# Editing a nanobody against an actinomycete nucleoside deaminase

The target is a nucleoside deaminase from Actinomycetes. The nanobody sits against two helical stretches, one near each end of the target chain, and nearby loops.

Target sequence: MEFKVGQIFATDEEKLQVAIAEAHLGLAEGGIPIGAALFDDQGRLLGSGRNRRVQDGDASMHGETSAFRNAGRQRSYRKVTLATSLSPCWYCSGLIRQFGIGRVIVGDDKNFMGGQDWVAEHGAEVHVLNDPGLIEIMGEFIDANHELWFEDIGKD

Starting nanobody: QVQLVESGGGLVQAGGSLRLSCTASGRTSGIKVMAWFRQAPGKERDRVSAIFWKTGVPWYHDSVKGRFTISRDNAKNTVYLQMNSLKPEDTAVYYCAASERYYTVKEEYYDYWGQGTQVTVSS

Folding the sequences together gives this model.
Amino acid sequence: MEFKVGQIFATDEEKLQVAIAEAHLGLAEGGIPIGAALFDDQGRLLGSGRNRRVQDGDASMHGETSAFRNAGRQRSYRKVTLATSLSPCWYCSGLIRQFGIGRVIVGDDKNFMGGQDWVAEHGAEVHVLNDPGLIEIMGEFIDANHELWFEDIGKD
Amino acid sequence: QVQLVESGGGLVQAGGSLRLSCTASGRTSGIKVMAWFRQAPGKERDRVSAIFWKTGVPWYHDSVKGRFTISRDNAKNTVYLQMNSLKPEDTAVYYCAASERYYTVKEEYYDYWGQGTQVTVSS
């Protein structure tokens, strides 16, 4: 399954598939399986990315921040949709708040609950899909890589 | 228990193409990832490509990206590796592998292995 910048995605489930694909690629690379993607108000893919802690040695590159960087400079984010495979942490929730990202699609809030309620309380529409496949993959990863996961969420 | 049987290897000229197949039989319901590895003479066995079984998301080693395509047919429990623009450096024994885990970066994470099929690319 391949996705291209500029491709149109009609539904939230379809948008989440981009984040799912990024999460799978991260896992195949030996990294943390968290992916994300940004879409404009027409459903056009702007950019996608995945956690780069392991692959690049860069703790600041979460799935959301990676996708944000790869989408390139946008004039406004208020009509942007962010799809993420896992509930955004406090750091990435701050990114959502800072730029007023208007919609957030969350693939998994069972393995981790970050700042999604905070962003919803302050203007973002949040749609939690809780994809069973994402929950299973992230759950397996956390169980097998407990120390790496705690490192990434600041509980080391 | 799962058995993996590869086919499709052979001798081909540089620039040519081959398609490898690997069929899984037995208790296959637990398979999460299938992959192709290769081992050239005197070298370690390296992962060439992998596919997440349920979603079909593929992964490729940089050395084959753009030339090789992995795909699967879930109804037949079969994974394919389409190898195009073959180079002498692609010469190796190619192994099919399957894992009941999602985290499959290294060969030690694969539970089942085929016997291998020889691919030889002549200049």
């Amino acid at each position: 399954m391949e996705f291209k910048v500029g491709q149109i995605f009609a539904t939230d489930e379809e948008k989440l598939q981009v984040a799912i694909a990024e999460a799978h690629l991260g896992l195949a690379e030996g990294g943390i399986p968290i992916g994300a993607a940004l879409f404009d108000d027409q459903g056009r893919l702007l950019g996608s990315g995945r956690n780069r802690r392991v692959q690049d040695g860069d703790a600041s590159m979460h799935g959301e921040t990676s996708a944000f960087r790869n989408a390139g400079r946008q004039r406004s984010y208020r009509k942007v949709t962010l799809a993420t495979s896992l509930s955004p942490c406090w750091y990435c929730s701050g990114l959502i708040r800072q730029f007023g990202i208007g919609r957030v699609i969350v693939g998994d809030d069972k393995n981790f609950m970050g700042g999604q309620d905070w962003v919803a309380e302050h203007g973002a529409e949040v749609h939690v899909l809780n994809d069973p496949g994402l929950i299973e993959i992230m759950g397996e990863f956390i169980d097998a890589n407990h120390e790496l996961w705690f490192e990434d969420i600041g509980k080391d | 228990q799962v058995q993996l049987v590869e086919s499709g290897g052979g001798l081909v000229q540089a620039g040519g193409s081959l398609r490898l197949s690997c069929t899984a039989s037995g208790r296959t319901s637990g398979i999460k990832v299938m992959a192709w590895f290769r081992q050239a003479p005197g070298k370690e066995r390296d992962r060439v490509s992998a596919i997440f079984w349920k979603t079909g998301v593929p992964w490729y080693h940089d050395s084959v990206k753009g030339r090789f395509t992995i795909s699967r047919d879930n109804a037949k429990n079969t994974v394919y590796l389409q190898m195009n623009s073959l180079k002498p450096e692609d010469t190796a024994v190619y192994y099919c592998a399957a894992s009941e885990r999602y985290y499959t970066v290294k060969e030690e994470y694969y539970d089942y292995w085929g016997q291998g099929t020889q691919v030889t690319v002549s200049s």

Every structure and binding outcome here comes from computation, not measurement. Numbering runs sequentially along each chain, not by an antibody scheme.

At the start, the binder's CDR2 covers the target helix from A21 to A28, while CDR3 reaches E136, I137 and E140 on the other helix, plus L27 and G30. All edits are to the binder, and each mutant is made from the best design so far, the working design.

## K32F, F52Y, G56E and Y103W

K32 forms a salt bridge with target E136, F52 rests on target H24, L27 and A28, and G56 grazes target M1. Y103 lies against target L27 and G30, with a backbone hydrogen bond to E140.

The model says these edits greatly weaken the interface. No reliable pose emerges, and the loss can't be assigned to any one edit.

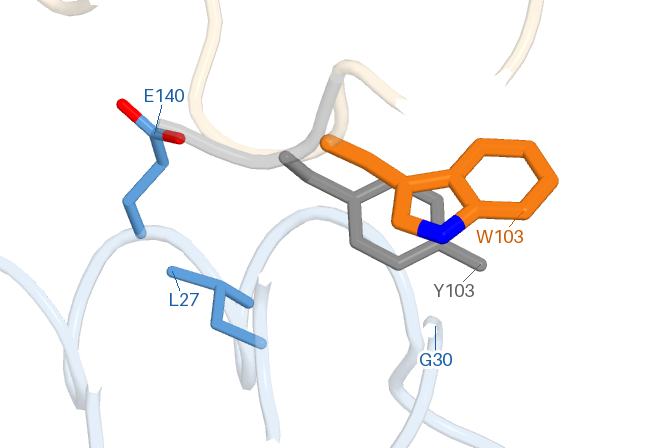
Y103W laid onto the earlier pose, with the old side chain gray, the new one orange and target L27, G30 and E140 blue. These views use one predicted model apiece and draw its polar contacts as dashes; the discussion ignores those that don't recur across predictions.

## F52I

This changes only the ring that covers target H24, L27 and A28. Basically, F52I pushes predicted binding sharply downward, leaving no dependable pose. Isoleucine is still hydrophobic, so the broad, flat shape of phenylalanine probably matters.

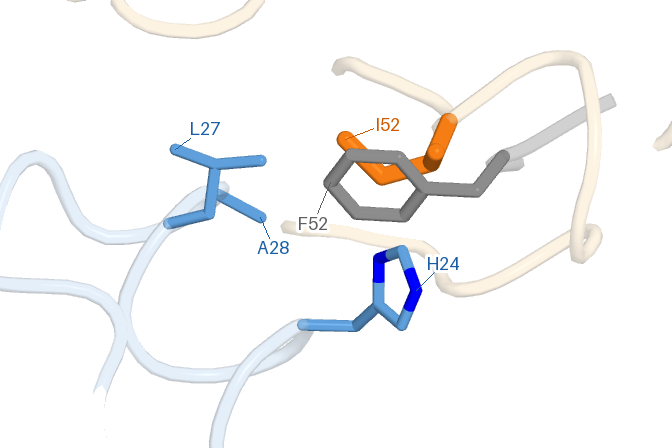
F52I beside target H24, L27 and A28.

## F52Y, T55G, G56D and Y102N

Alongside F52 and G56, this mutant changes T55, which touches and hydrogen-bonds to target H24. It also changes Y102, which lies across target E136, I137 and E140, hydrogen-bonding to E136 and, through the backbone, to E140.

Modelled with the target, it is seemingly a much weaker binder, with no trustworthy placement. Trimming side chains against both helices may contribute.

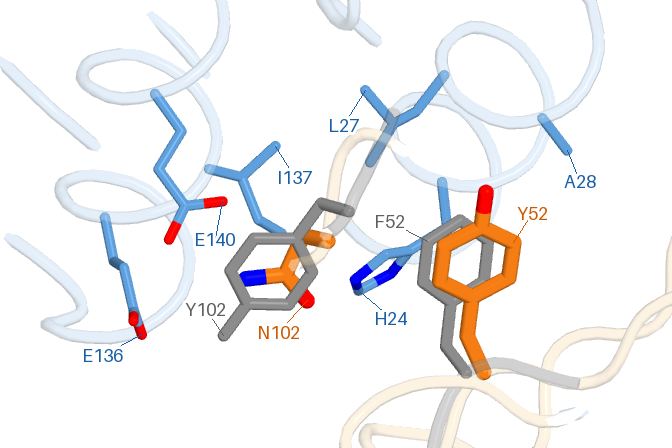
Y102N and F52Y with target H24, L27, A28, E136, I137 and E140.

## F52D

Aspartate replaces the ring on target H24, L27 and A28. Predicted affinity comes out far behind the working design, and the pose is uncertain. A short, charged side chain likely pays to shed water here without replacing the packing.

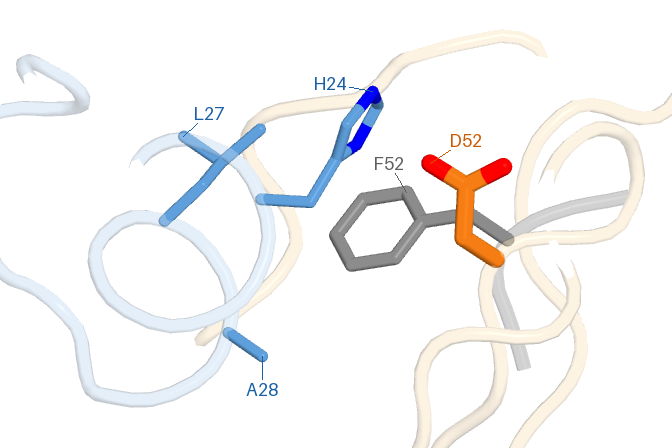
F52D near target H24, L27 and A28.

## K32M, T55A, V57K and Y103D

V57 nestles against target A21, H24 and L25. K32 pairs with target E136, T55 meets target H24, and Y103 covers target L27 and G30.

According to the model, this set severely weakens the interface. There is no reliable pose to inspect, though putting charges at two packing positions is a plausible cause.

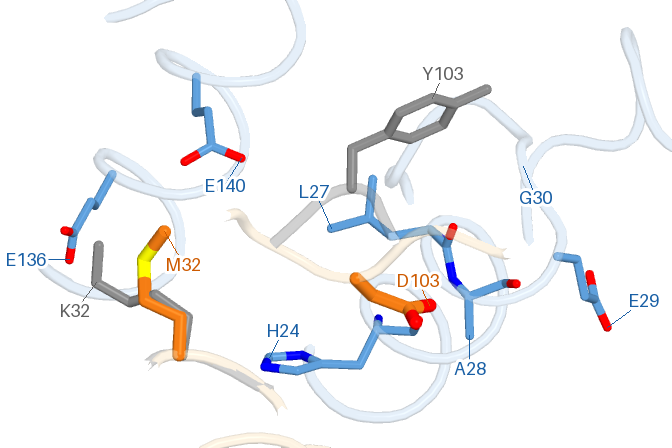
Y103D and K32M laid onto the earlier pose, near target L27, G30, E136 and E140.

## F52L

Leucine takes the position facing target H24, L27 and A28. In short, F52L drives predicted binding far down, with no convincing placement. Since isoleucine and aspartate also lose, the likely requirement is an aromatic face, beyond simple hydrophobicity.

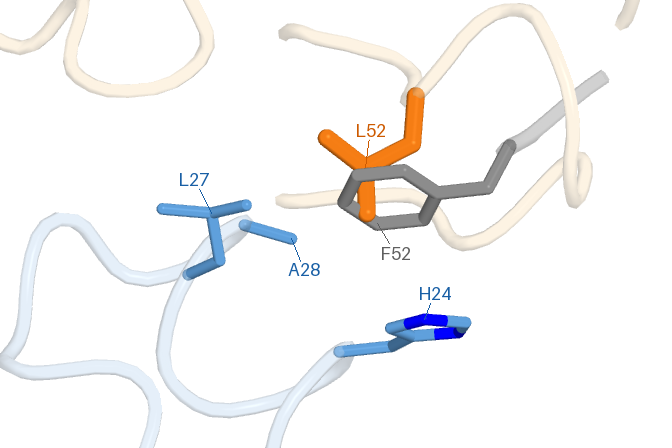
F52L against target H24, L27 and A28.

## R101I

R101, in CDR3, only brushes target E140 and A144. The modelled mutant looks like a far weaker binder and has no dependable pose.

Such light contacts don't explain the drop. Arginine might support the loop's shape or complement the acidic helix, but both are guesses.

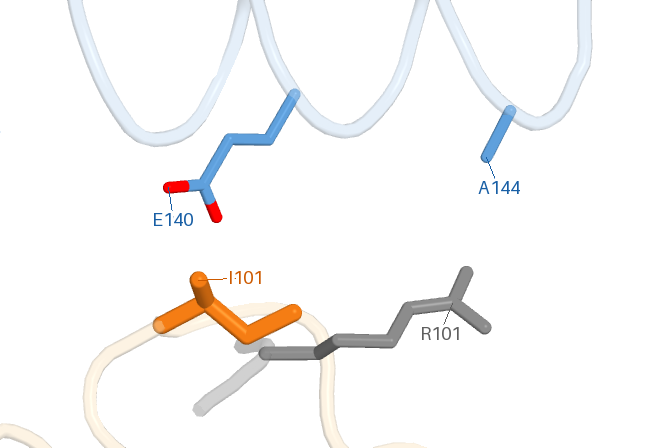
R101I with target E140 and A144.

## V57Q, R101K, Y102W and Y103Q

V57 contacts target A21, H24 and L25, and R101 skims target E140 and A144. Y102 spans target E136, I137 and E140, while Y103 covers target L27 and G30. Expected affinity comes out behind the working design, which is still the starting sequence.

Q57 loses target A21, and K101 grazes only E140. W102 keeps its packing but lacks the E136 hydrogen bond. Q103 retains just its backbone bond to E140, and binder V105 loses target G30. Thinner packing probably accounts for the decline.

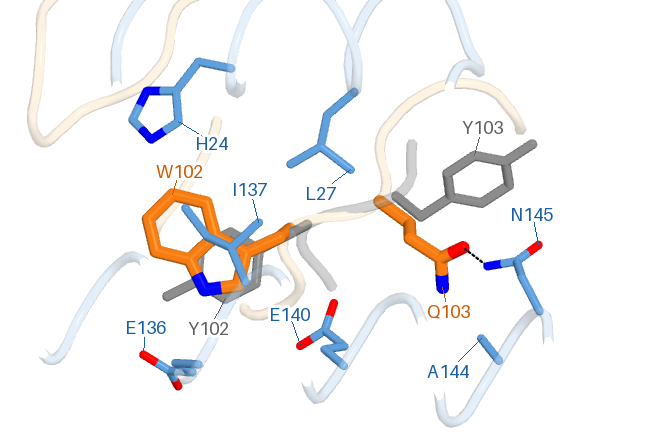
Y102W and Y103Q among target L27, E136, I137, E140 and A144.

## T55V

T55 touches and hydrogen-bonds to target H24, and valine swaps its hydroxyl for a methyl. The model says T55V greatly strengthens the interface, so this becomes the working design.

V55 still leans on H24 without the hydrogen bond, and binder K32 loses its salt bridge to target E136. Presumably this spot suits a nonpolar group, which is cheaper to bury than a hydroxyl.

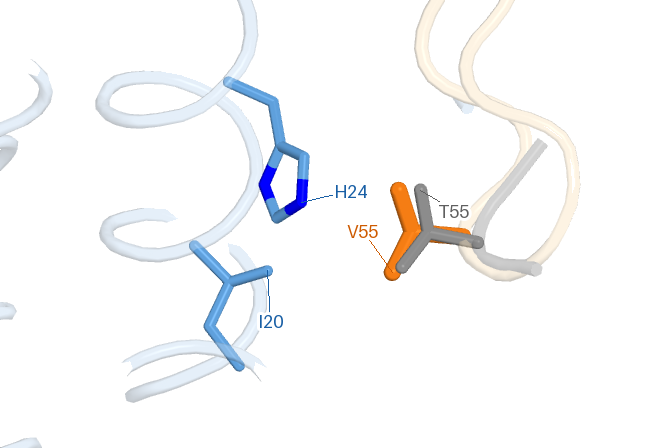
T55V beside target I20 and H24.

## F52Y, V55D, G56R and Y102D

F52 and V55 both contact target H24, G56 sits by target M1, and Y102 lies over target E136, I137 and E140. Basically, these edits send predicted binding steeply downward.

No credible pose results. Aspartate at 102 could repel the target's glutamates, and aspartate at 55 would put charge where valine packed, but neither effect is isolated.

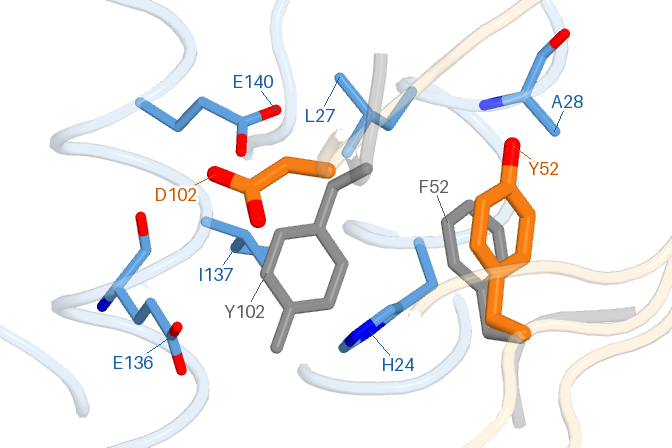
Y102D and F52Y laid onto the earlier pose, with target H24, L27, A28, E136, I137 and E140.

## Y102F

This removes the hydroxyl that hydrogen-bonds to target E136. In the modelled complex, the mutant seems about equal as a binder, and the edit isn't kept.

F102 preserves the packing on target E136, I137 and E140 and the backbone bond to E140. The hydroxyl apparently adds little.

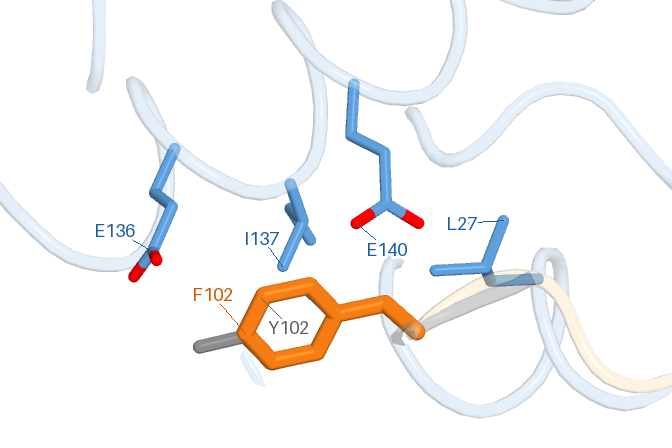
Y102F near target L27, E136, I137 and E140.

## P58A, Y102F, Y103M and T104A

P58 lightly touches target M1 and L25, and T104 has no consistent target contact. Y102 sits on target E136, I137 and E140, while Y103 now meets target L27, G30 and F141. Predicted affinity comes out ahead, and all four edits enter the working design.

M103 fits against target L27, F141 and A144, and both it and F102 keep their backbone bonds to E140. A58 only grazes target L25, and A104 has no regular partner. Flexible, nonpolar methionine may fit well between the helices, but the gain belongs to the whole set.

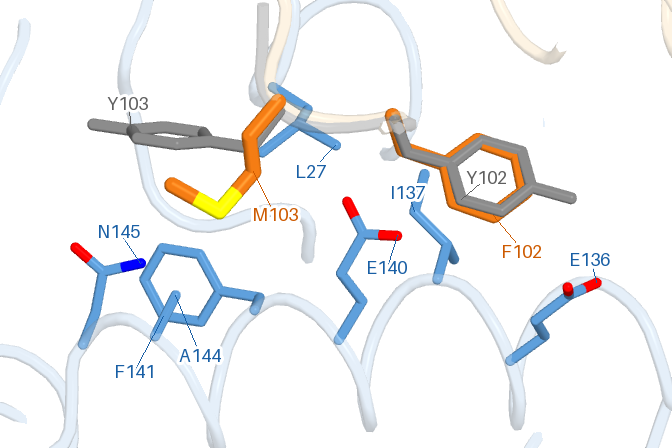
Y103M and Y102F with target L27, E136, I137, E140, F141 and A144.

## Y109D

Y109, in CDR3, makes no sustained contact with the target. The model finds that Y109D strengthens the interface, and the edit is carried forward.

D109 has no lasting target contact either, but binder K32 gains a salt bridge to target E140. The effect is probably indirect, perhaps through loop positioning.

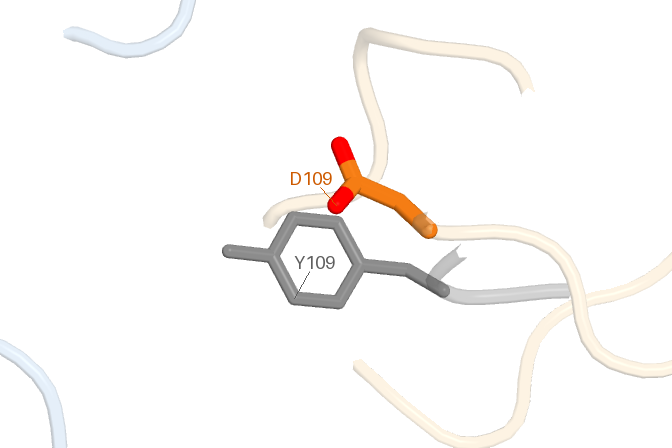
Y109D, with no target residue close enough to draw.

## F102Y

F102 rests on target E136, I137 and E140, and this edit restores its hydroxyl. Basically, predicted binding goes nowhere, so F102 stays.

The hydrogen bond to E136 returns with the same packing, suggesting again that the ring does most of the work.

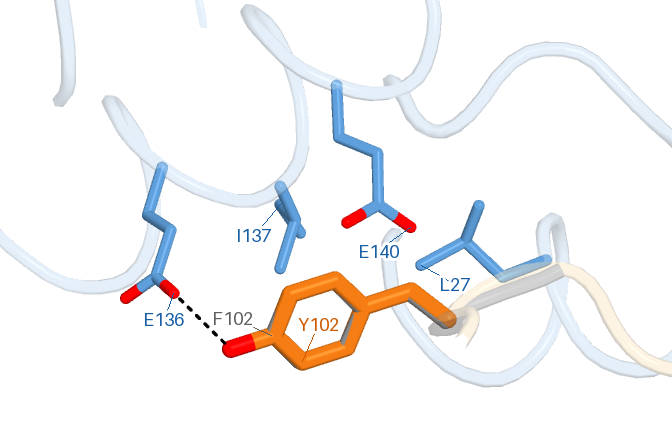
F102Y beside target L27, E136, I137 and E140.

## K32R

K32 pairs with target E140, and arginine keeps the positive charge. Modelled with the target, the mutant is seemingly no different as a binder, so K32 remains.

R32 bridges to target E136 instead. Either glutamate appears to be an acceptable partner.

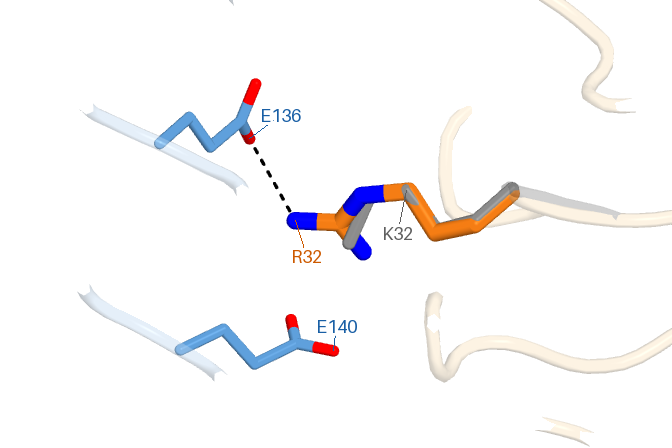
K32R with target E136 and E140.

## K32I, F52L, A58Q and F102G

K32 bridges to target E140, and A58 brushes target M1 and L25. F52 covers target H24, L27 and A28, while F102 covers target E136, I137 and E140.

Computed affinity falls far behind the working design, with no reliable pose, and the edits are dropped. F52L alone was costly earlier, and removing the ring at 102 likely compounds it.

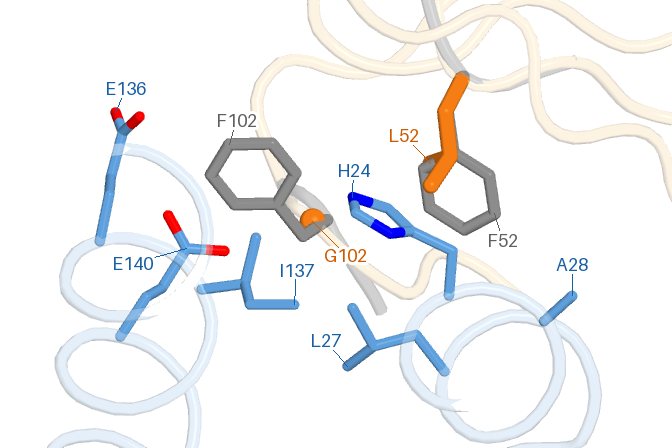
F102G and F52L laid onto the earlier pose, with target H24, L27, A28, E136, I137 and E140.

## The resulting design

The overall best carries T55V, P58A, Y102F, Y103M, T104A and Y109D. Its interface is confidently modelled, and it is predicted to bind far better than the start.

Final sequence: QVQLVESGGGLVQAGGSLRLSCTASGRTSGIKVMAWFRQAPGKERDRVSAIFWKVGVAWYHDSVKGRFTISRDNAKNTVYLQMNSLKPEDTAVYYCAASERFMAVKEEDYDYWGQGTQVTVSS

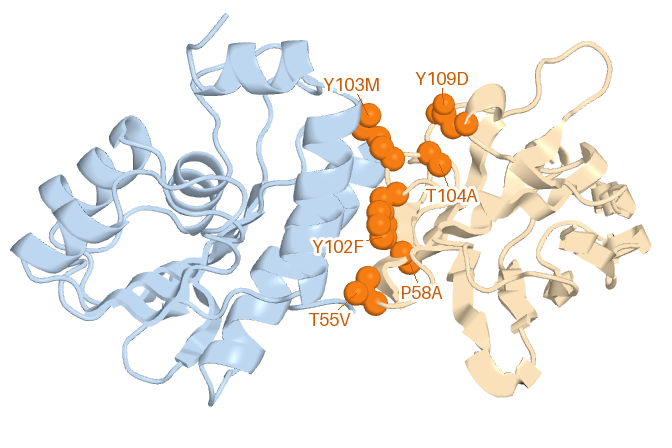
The final complex, with the target pale blue, the binder pale orange and side chains that differ from the start as orange spheres.

## What this target wants

The predictions favor nonpolar packing across both helices. Against target A21 to A28, that means binder F52, V55, V57 and W59, with framework R47 hydrogen-bonding to the A28 backbone, although W59 and R47 are never varied. Position 52 looks strict: isoleucine, leucine and aspartate each lose heavily, while tyrosine appears only in losing combinations.

Against target E136 to E140, they favor phenylalanine or tyrosine at binder 102. Methionine at 103, introduced with other edits, contacts target L27, G30 and F141 in the final model. Lysine and arginine serve about equally at 32, and aspartate is preferred to tyrosine at 109 despite lacking a steady contact.

The predictions argue against isoleucine at 101, however peripheral R101 looks. More tentatively, since the evidence comes from combined edits, they disfavor shrinking 102 or placing charged or strongly polar side chains at 55, 57, 102 and 103.